Side-chain changes in a minibinder against an Acetobacteraceae HNH endonuclease

The binder covers a largely nonpolar patch on an HNH endonuclease from Acetobacteraceae, formed by alanine-rich helices and the loops beside them. It is a 67-residue minibinder that lays its first two helices across this surface.

Target sequence: MMRLPSLPLSSHPSAWGGALGAGWREASPVSPAHAAPCRFCGAYATGRQEAFHLNGDHANDAAGNLAWACTLCHLTQHLDVASAERAATLIWLPEMPQQAIFAITRSAHLALLAADEDPALDTLPRQDSPVIVAAWRALSTLRAREAACERRLRTTDPATLGGALLGLTAHAYVNRSTLLQGVRLLPLGRLVRDDKDIYPELLRAWAEPPARQASRTEAA

Starting binder sequence: MTARELFQRIFEFFASLNVEEAAEFLYFIYEFLEKMFGGSDEDEEEKVREYSERLKEFEEKIRRRRQ

This is the structural model for those sequences.
Amino acid sequence: MMRLPSLPLSSHPSAWGGALGAGWREASPVSPAHAAPCRFCGAYATGRQEAFHLNGDHANDAAGNLAWACTLCHLTQHLDVASAERAATLIWLPEMPQQAIFAITRSAHLALLAADEDPALDTLPRQDSPVIVAAWRALSTLRAREAACERRLRTTDPATLGGALLGLTAHAYVNRSTLLQGVRLLPLGRLVRDDKDIYPELLRAWAEPPARQASRTEAA
Amino acid sequence: MTARELFQRIFEFFASLNVEEAAEFLYFIYEFLEKMFGGSDEDEEEKVREYSERLKEFEEKIRRRRQ
Repeated sequence: MMRLPSLPLSSHPSAWGGALGAGWREASPVSPAHAAPCRFCGAYATGRQEAFHLNGDHANDAAGNLAWACTLCHLTQHLDVASAERAATLIWLPEMPQQAIFAITRSAHLALLAADEDPALDTLPRQDSPVIVAAWRALSTLRAREAACERRLRTTDPATLGGALLGLTAHAYVNRSTLLQGVRLLPLGRLVRDDKDIYPELLRAWAEPPARQASRTEAA
Repeated sequence: MTARELFQRIFEFFASLNVEEAAEFLYFIYEFLEKMFGGSDEDEEEKVREYSERLKEFEEKIRRRRQ
């Protein structure tokens, strides 16, 4: 992936409240859902990719409006879900693209999980190995950026931002990237769906090397 | 080199790492983020120069390991 596609924070009335109609089921296949990499960050999660509506309009299931995305990238168009599932907060970090924050937090959360630490912990990990300390410190440094977001937006709650975006005029909404230039979604190490934290399952799926092994394919 | 260019290079390198390498690189990520955003009074050019050199060192370590 030589260039990261745009992944702005967005809110569309048809997406608010968790999803409409067919939900995240594909209206027509773009590629096998379980084998496709995330359109935005390239992560594989066999059997766990979600349908991303490229223009945000969840009533538009045309194949040209659908792409497969990982759960984290998909939250960028479902800010109310990000809050309801207790999955993410808002930080100010204009220097780093959204997908990079997802990749870093995925690695840090996976390192914690692999060592039987809670990826969502708010305190020092029990273990002090270099990898665990680095994972926790990277997450804490990113989390400290909440304060800058609070100063700029008067909130760090994704659902509050999403609701505000729904209230913008069409002109302001089209220009929202200017208003939100440094606002990023930061995963919190959990994702509670239907009263179950599914984030450990997602982390394990992301850790499994895909059969794609791009270097072997290039060698063929 | 600007800070933005250094961020992009760090991210592109990170995206090329496997899981074990990425975990090893997390300490670099933490230190870099803390230096850039943790309230240090150091000149931005000095921070960028320091971390550009440290990135090159890590890149070379991974390249040798993969040989």

Binder helix 1 presents Phe7, Phe11 and Phe14, mainly to the target stretch from Glu95 to Ser107. Helix 2 sets Leu26, Tyr30 and Leu33 along target Ala134 to Leu142. However plausible they look, all structures and binding effects here are computed, not measured. Each round alters the working design, the best variant so far, and is compared with it.

1. With F14L, predicted affinity increases greatly. In helix 1, Phe14 lay against target Ile104 and Ser107, whereas leucine sits against Ala103 and Ile104. Binder Arg4 also reaches target Glu95. The smaller side chain probably fits more easily against the target helix while still covering nonpolar surface. Leu14 enters the working design.

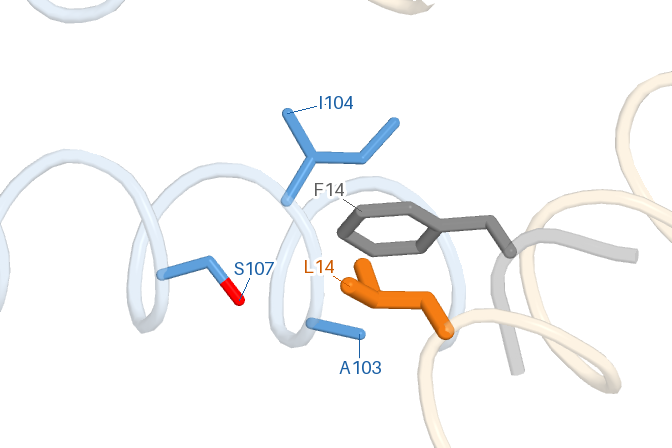
F14L, with the old side chain in gray, the new one in orange, and target Ala103, Ile104 and Ser107 in blue. Throughout, dashed lines are the polar contacts of just the one model drawn; the description keeps to bonds found in a majority of the models.

2. Q8E with M36F is predicted to be damaging. Glu8 stays beside target Leu4 but loses the hydrogen bond from Gln8 to the backbone of target Met2, perhaps because a carboxylate cannot donate one. Binder Arg4 leaves target Glu95, and binder position 36 has no lasting contact before or after. The two effects cannot be separated, and neither change is kept.

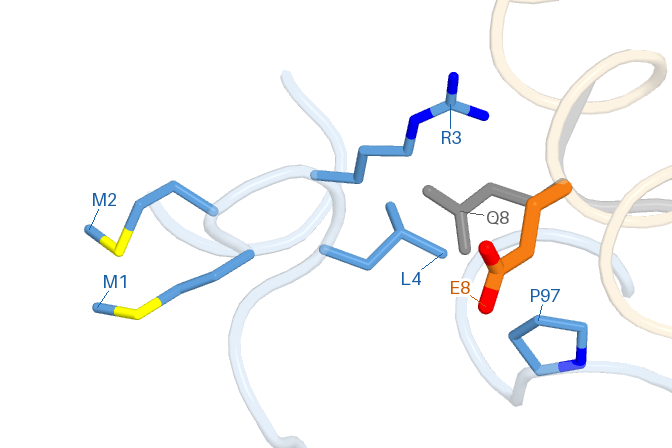
Q8E near target Met2, Arg3 and Leu4.

3. Computed binding goes down sharply with F7L and L14F. The variant cannot be placed reliably on the target, so its contacts are unknown. It replaces the ring that lay on target Glu95 and Met96 and also reverses round 1. That reversal probably contributes, leaving the effect of Leu7 uncertain. Both changes are dropped.

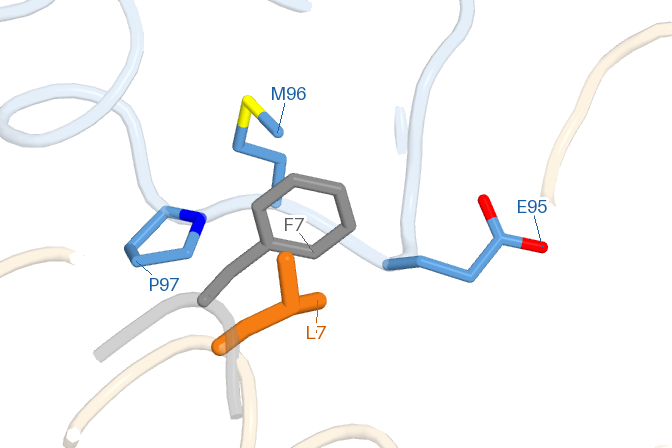
F7L beside target Glu95, Met96 and Pro97.

4. The F11Y variant is expected to be a weaker binder. Tyr11 retains the contacts of Phe11 with target Leu4, Cys41, Gln99, Ala100 and Ala103, and adds a hydrogen bond to the Cys41 backbone. These contacts do not explain the decline. The working design stays as it is.

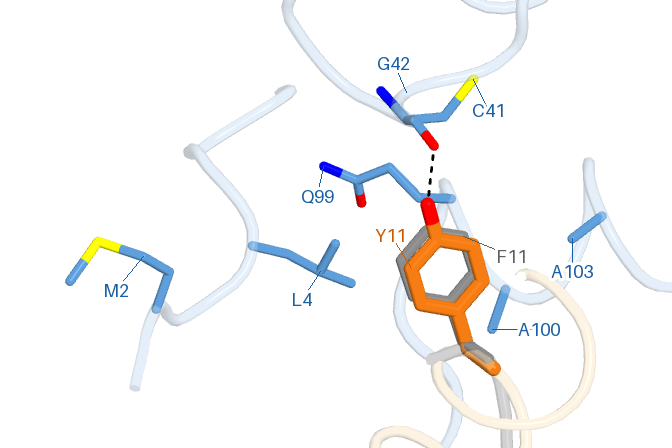
F11Y among target Leu4, Cys41, Gln99, Ala100 and Ala103.

5. For I29N with Y30I, both in helix 2, the predicted effect is strongly negative. Asn29 gives up the nonpolar contact with target Ile104, while Ile30 still meets target Ala134, Arg137 and Ala138. Binder Leu33 loses target Ala138 and Thr141. Poorer hydrophobic packing may outweigh the gains, which include a salt bridge from binder Glu34 to target Arg137. The pair is discarded.

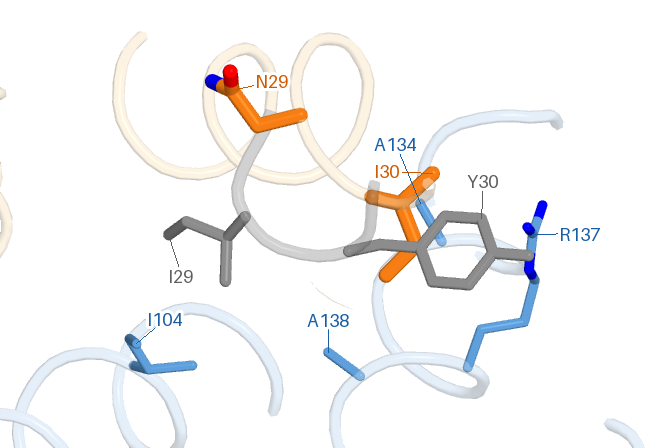
Y30I and I29N with target Ile104, Ala134, Arg137 and Ala138.

6. F11I with L33Y is predicted to be severely damaging, and no dependable bound arrangement emerges. Phe11 had filled the site between target Leu4, Cys41 and Ala100, while Leu33 had rested on target Ala138, Thr141 and Leu142. Isoleucine may underfill the first site, or tyrosine may crowd the second. Neither is retained.

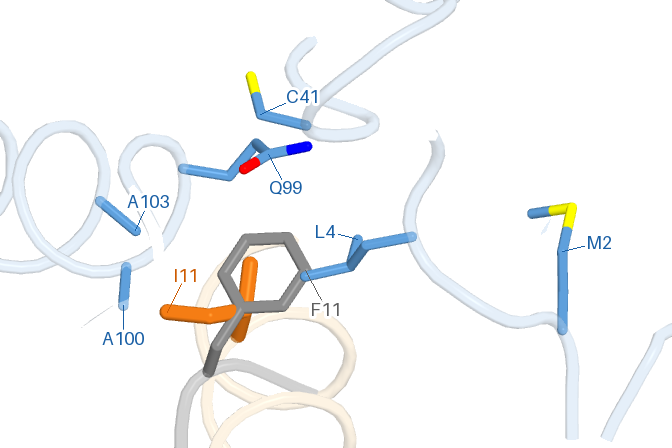
F11I near target Leu4, Cys41, Gln99 and Ala100.

7. A22V sends computed binding down steeply. Ala22, in helix 2, only grazes target Ser107. Valine makes fuller contact with it, but binder Leu26 loses target Ala135. The added bulk probably props the helices apart where they need to approach closely, and alanine stays.

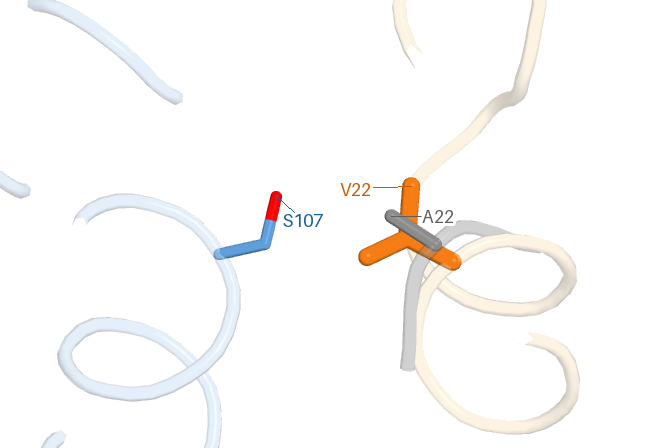
A22V opposite target Ser107.

8. V19E is predicted to be tolerated, with binding essentially unchanged. Val19, in helix 2, touches target Leu110 and Ala207, and glutamate keeps only Leu110. The position may be exposed enough for a charge to remain in water. With no clear gain, the working design keeps valine.

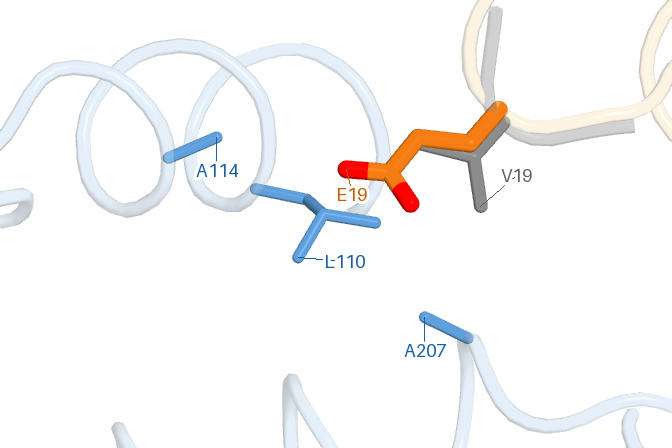
V19E with target Leu110, Ala114 and Ala207.

9. Predicted affinity decreases greatly when F11W is combined with L33M. Trp11 meets the same target residues as Phe11, and Met33 still lies along target Ala138, Thr141 and Leu142, so the contacts offer no explanation. An oversized ring or a more flexible methionine could be responsible. Both changes are set aside.

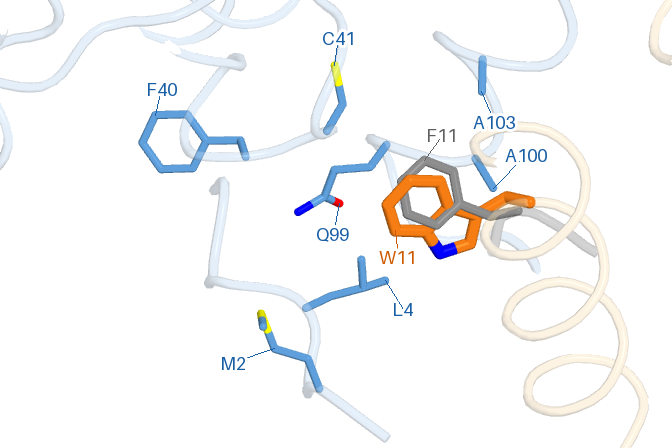
F11W among target Leu4, Phe40, Cys41, Gln99 and Ala103.

10. The F7H variant is expected to be a much weaker binder. His7 remains against target Glu95 and Met96 and adds a hydrogen bond to the Glu95 backbone, while binder Arg4 loses its contact with that glutamate. The new bond may not repay the cost of taking a polar ring out of water. Histidine is not adopted.

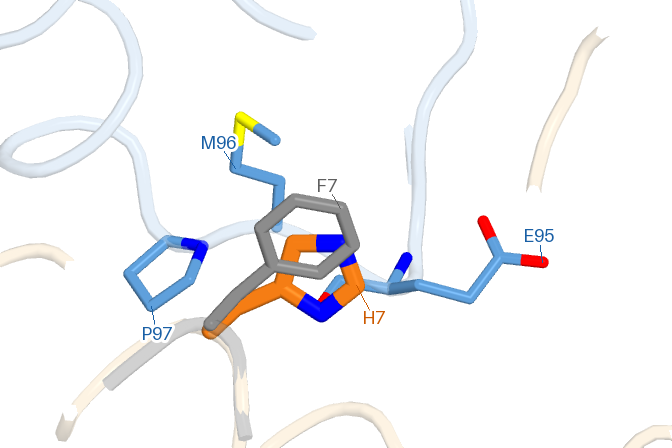
F7H beside target Glu95, Met96 and Pro97.

11. The predicted effect of A3N with Y27L is negative. Asn3 only brushes target Glu95, which Ala3 had contacted, and binder Arg4 loses it. In helix 2, Leu27 keeps target Ala134 and adds Pro130. A looser fit at the start of helix 1 is one possible cause, though neither change is tested alone. The working design is unaltered.

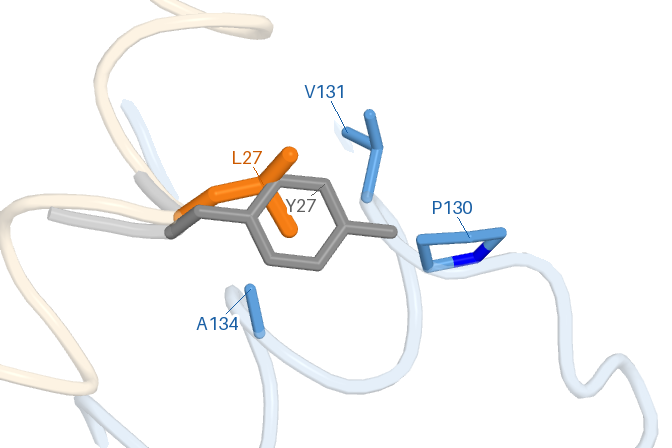
Y27L with target Pro130, Val131 and Ala134.

12. F7I with F11Y is predicted to be advantageous. Ile7 takes over the contacts with target Glu95 and Met96. Tyr11 lies among target Leu4, Gln99, Ala100 and Ala103 and again forms a hydrogen bond to the Cys41 backbone. Binder Arg4 leaves target Glu95 but also escapes the like charge of target Arg184. Because F11Y alone lowers computed binding in round 4, the gain appears to depend on Ile7, either directly or through a better seating of the tyrosine. Both changes are carried forward.

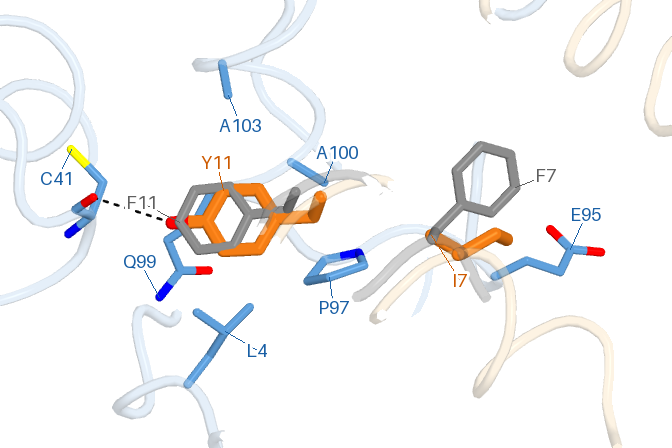
F11Y and F7I with target Leu4, Cys41, Glu95, Pro97 and Ala100.

13. With L26Y and L33S, predicted affinity decreases sharply, and the binder's position on the target becomes uncertain. Leu26 had bridged two target helices at Ser107, Ala108 and Ala135, and Leu33 had covered target Ala138, Thr141 and Leu142. Tyrosine may be too large for the first site, and serine too small and polar for the second. Both leucines remain.

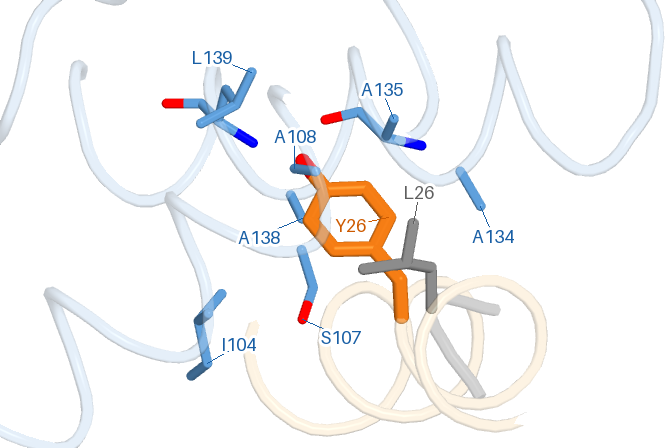
L26Y, overlaid on the earlier design's pose, with target Ile104, Ser107, Ala108 and Ala135.

14. Computed binding goes up with A3L and A15R. Neither alanine has a persistent target contact in the working design. Leu3 now reaches target Glu95, as does binder Arg4 once more, and Arg15 donates a hydrogen bond to the backbone of target Cys41. The longer side chains plausibly secure both ends of helix 1, although their separate contributions are unknown. Both join the working design.

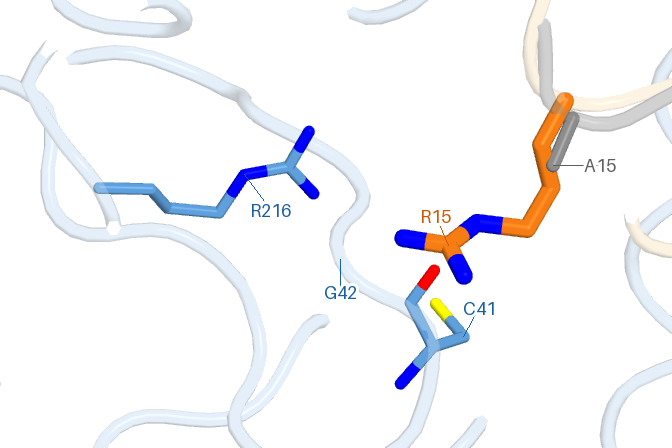
A15R near target Cys41, Gly42 and Arg216.

15. I7F with L26V is predicted to be highly damaging. Phe7 keeps target Met96 but trades Glu95 for Pro97 and Ile104, and binder Arg4 also loses Glu95. Val26 keeps target Ser107 and Ala135 but exchanges Ala108 for Ala134. Valine may be too short to reach between the target helices, and restoring Phe7 may undo the benefit seen in round 12. Neither change is kept.

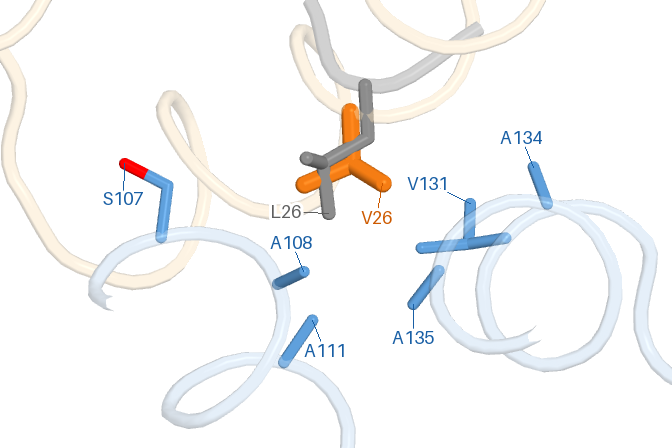
L26V among target Ser107, Ala108, Ala134 and Ala135.

The best design overall is that of round 14. It carries A3L, F7I, F11Y, F14L and A15R, and is expected to be a much stronger binder than the starting design, with a confidently modelled interface.

Final binder sequence: MTLRELIQRIYEFLRSLNVEEAAEFLYFIYEFLEKMFGGSDEDEEEKVREYSERLKEFEEKIRRRRQ

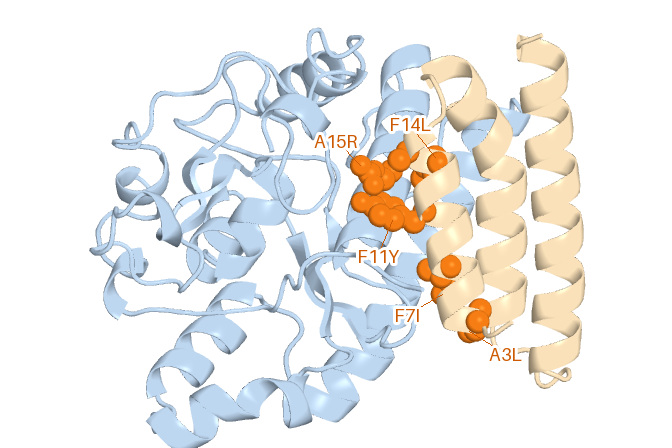
The whole final complex, with the target in pale blue, the binder in pale orange and the side chains that differ from the start as orange spheres.

On binder helix 1, the predictions favor medium-sized aliphatic side chains around one aromatic ring. Leu14 rests on target Ala103 and Ile104, and Ile7 on target Glu95 and Met96. Between them, position 11 suits a six-membered ring, with tyrosine favored only in designs that also carry Ile7. Leu3 and Arg15 are favored as a pair, extending the interface along the target loops at Glu95 and Cys41.

On helix 2, the predictions favor a small Ala22 opposite target Ser107 and an intact hydrophobic face of Leu26, Ile29, Tyr30 and Leu33, although the evidence for that face comes only from paired changes. Binder position 19 accepts glutamate. The predictions argue against extra bulk at binder positions 14 and 22, a polar ring at 7, and reliance on an added hydrogen bond alone to improve the fit.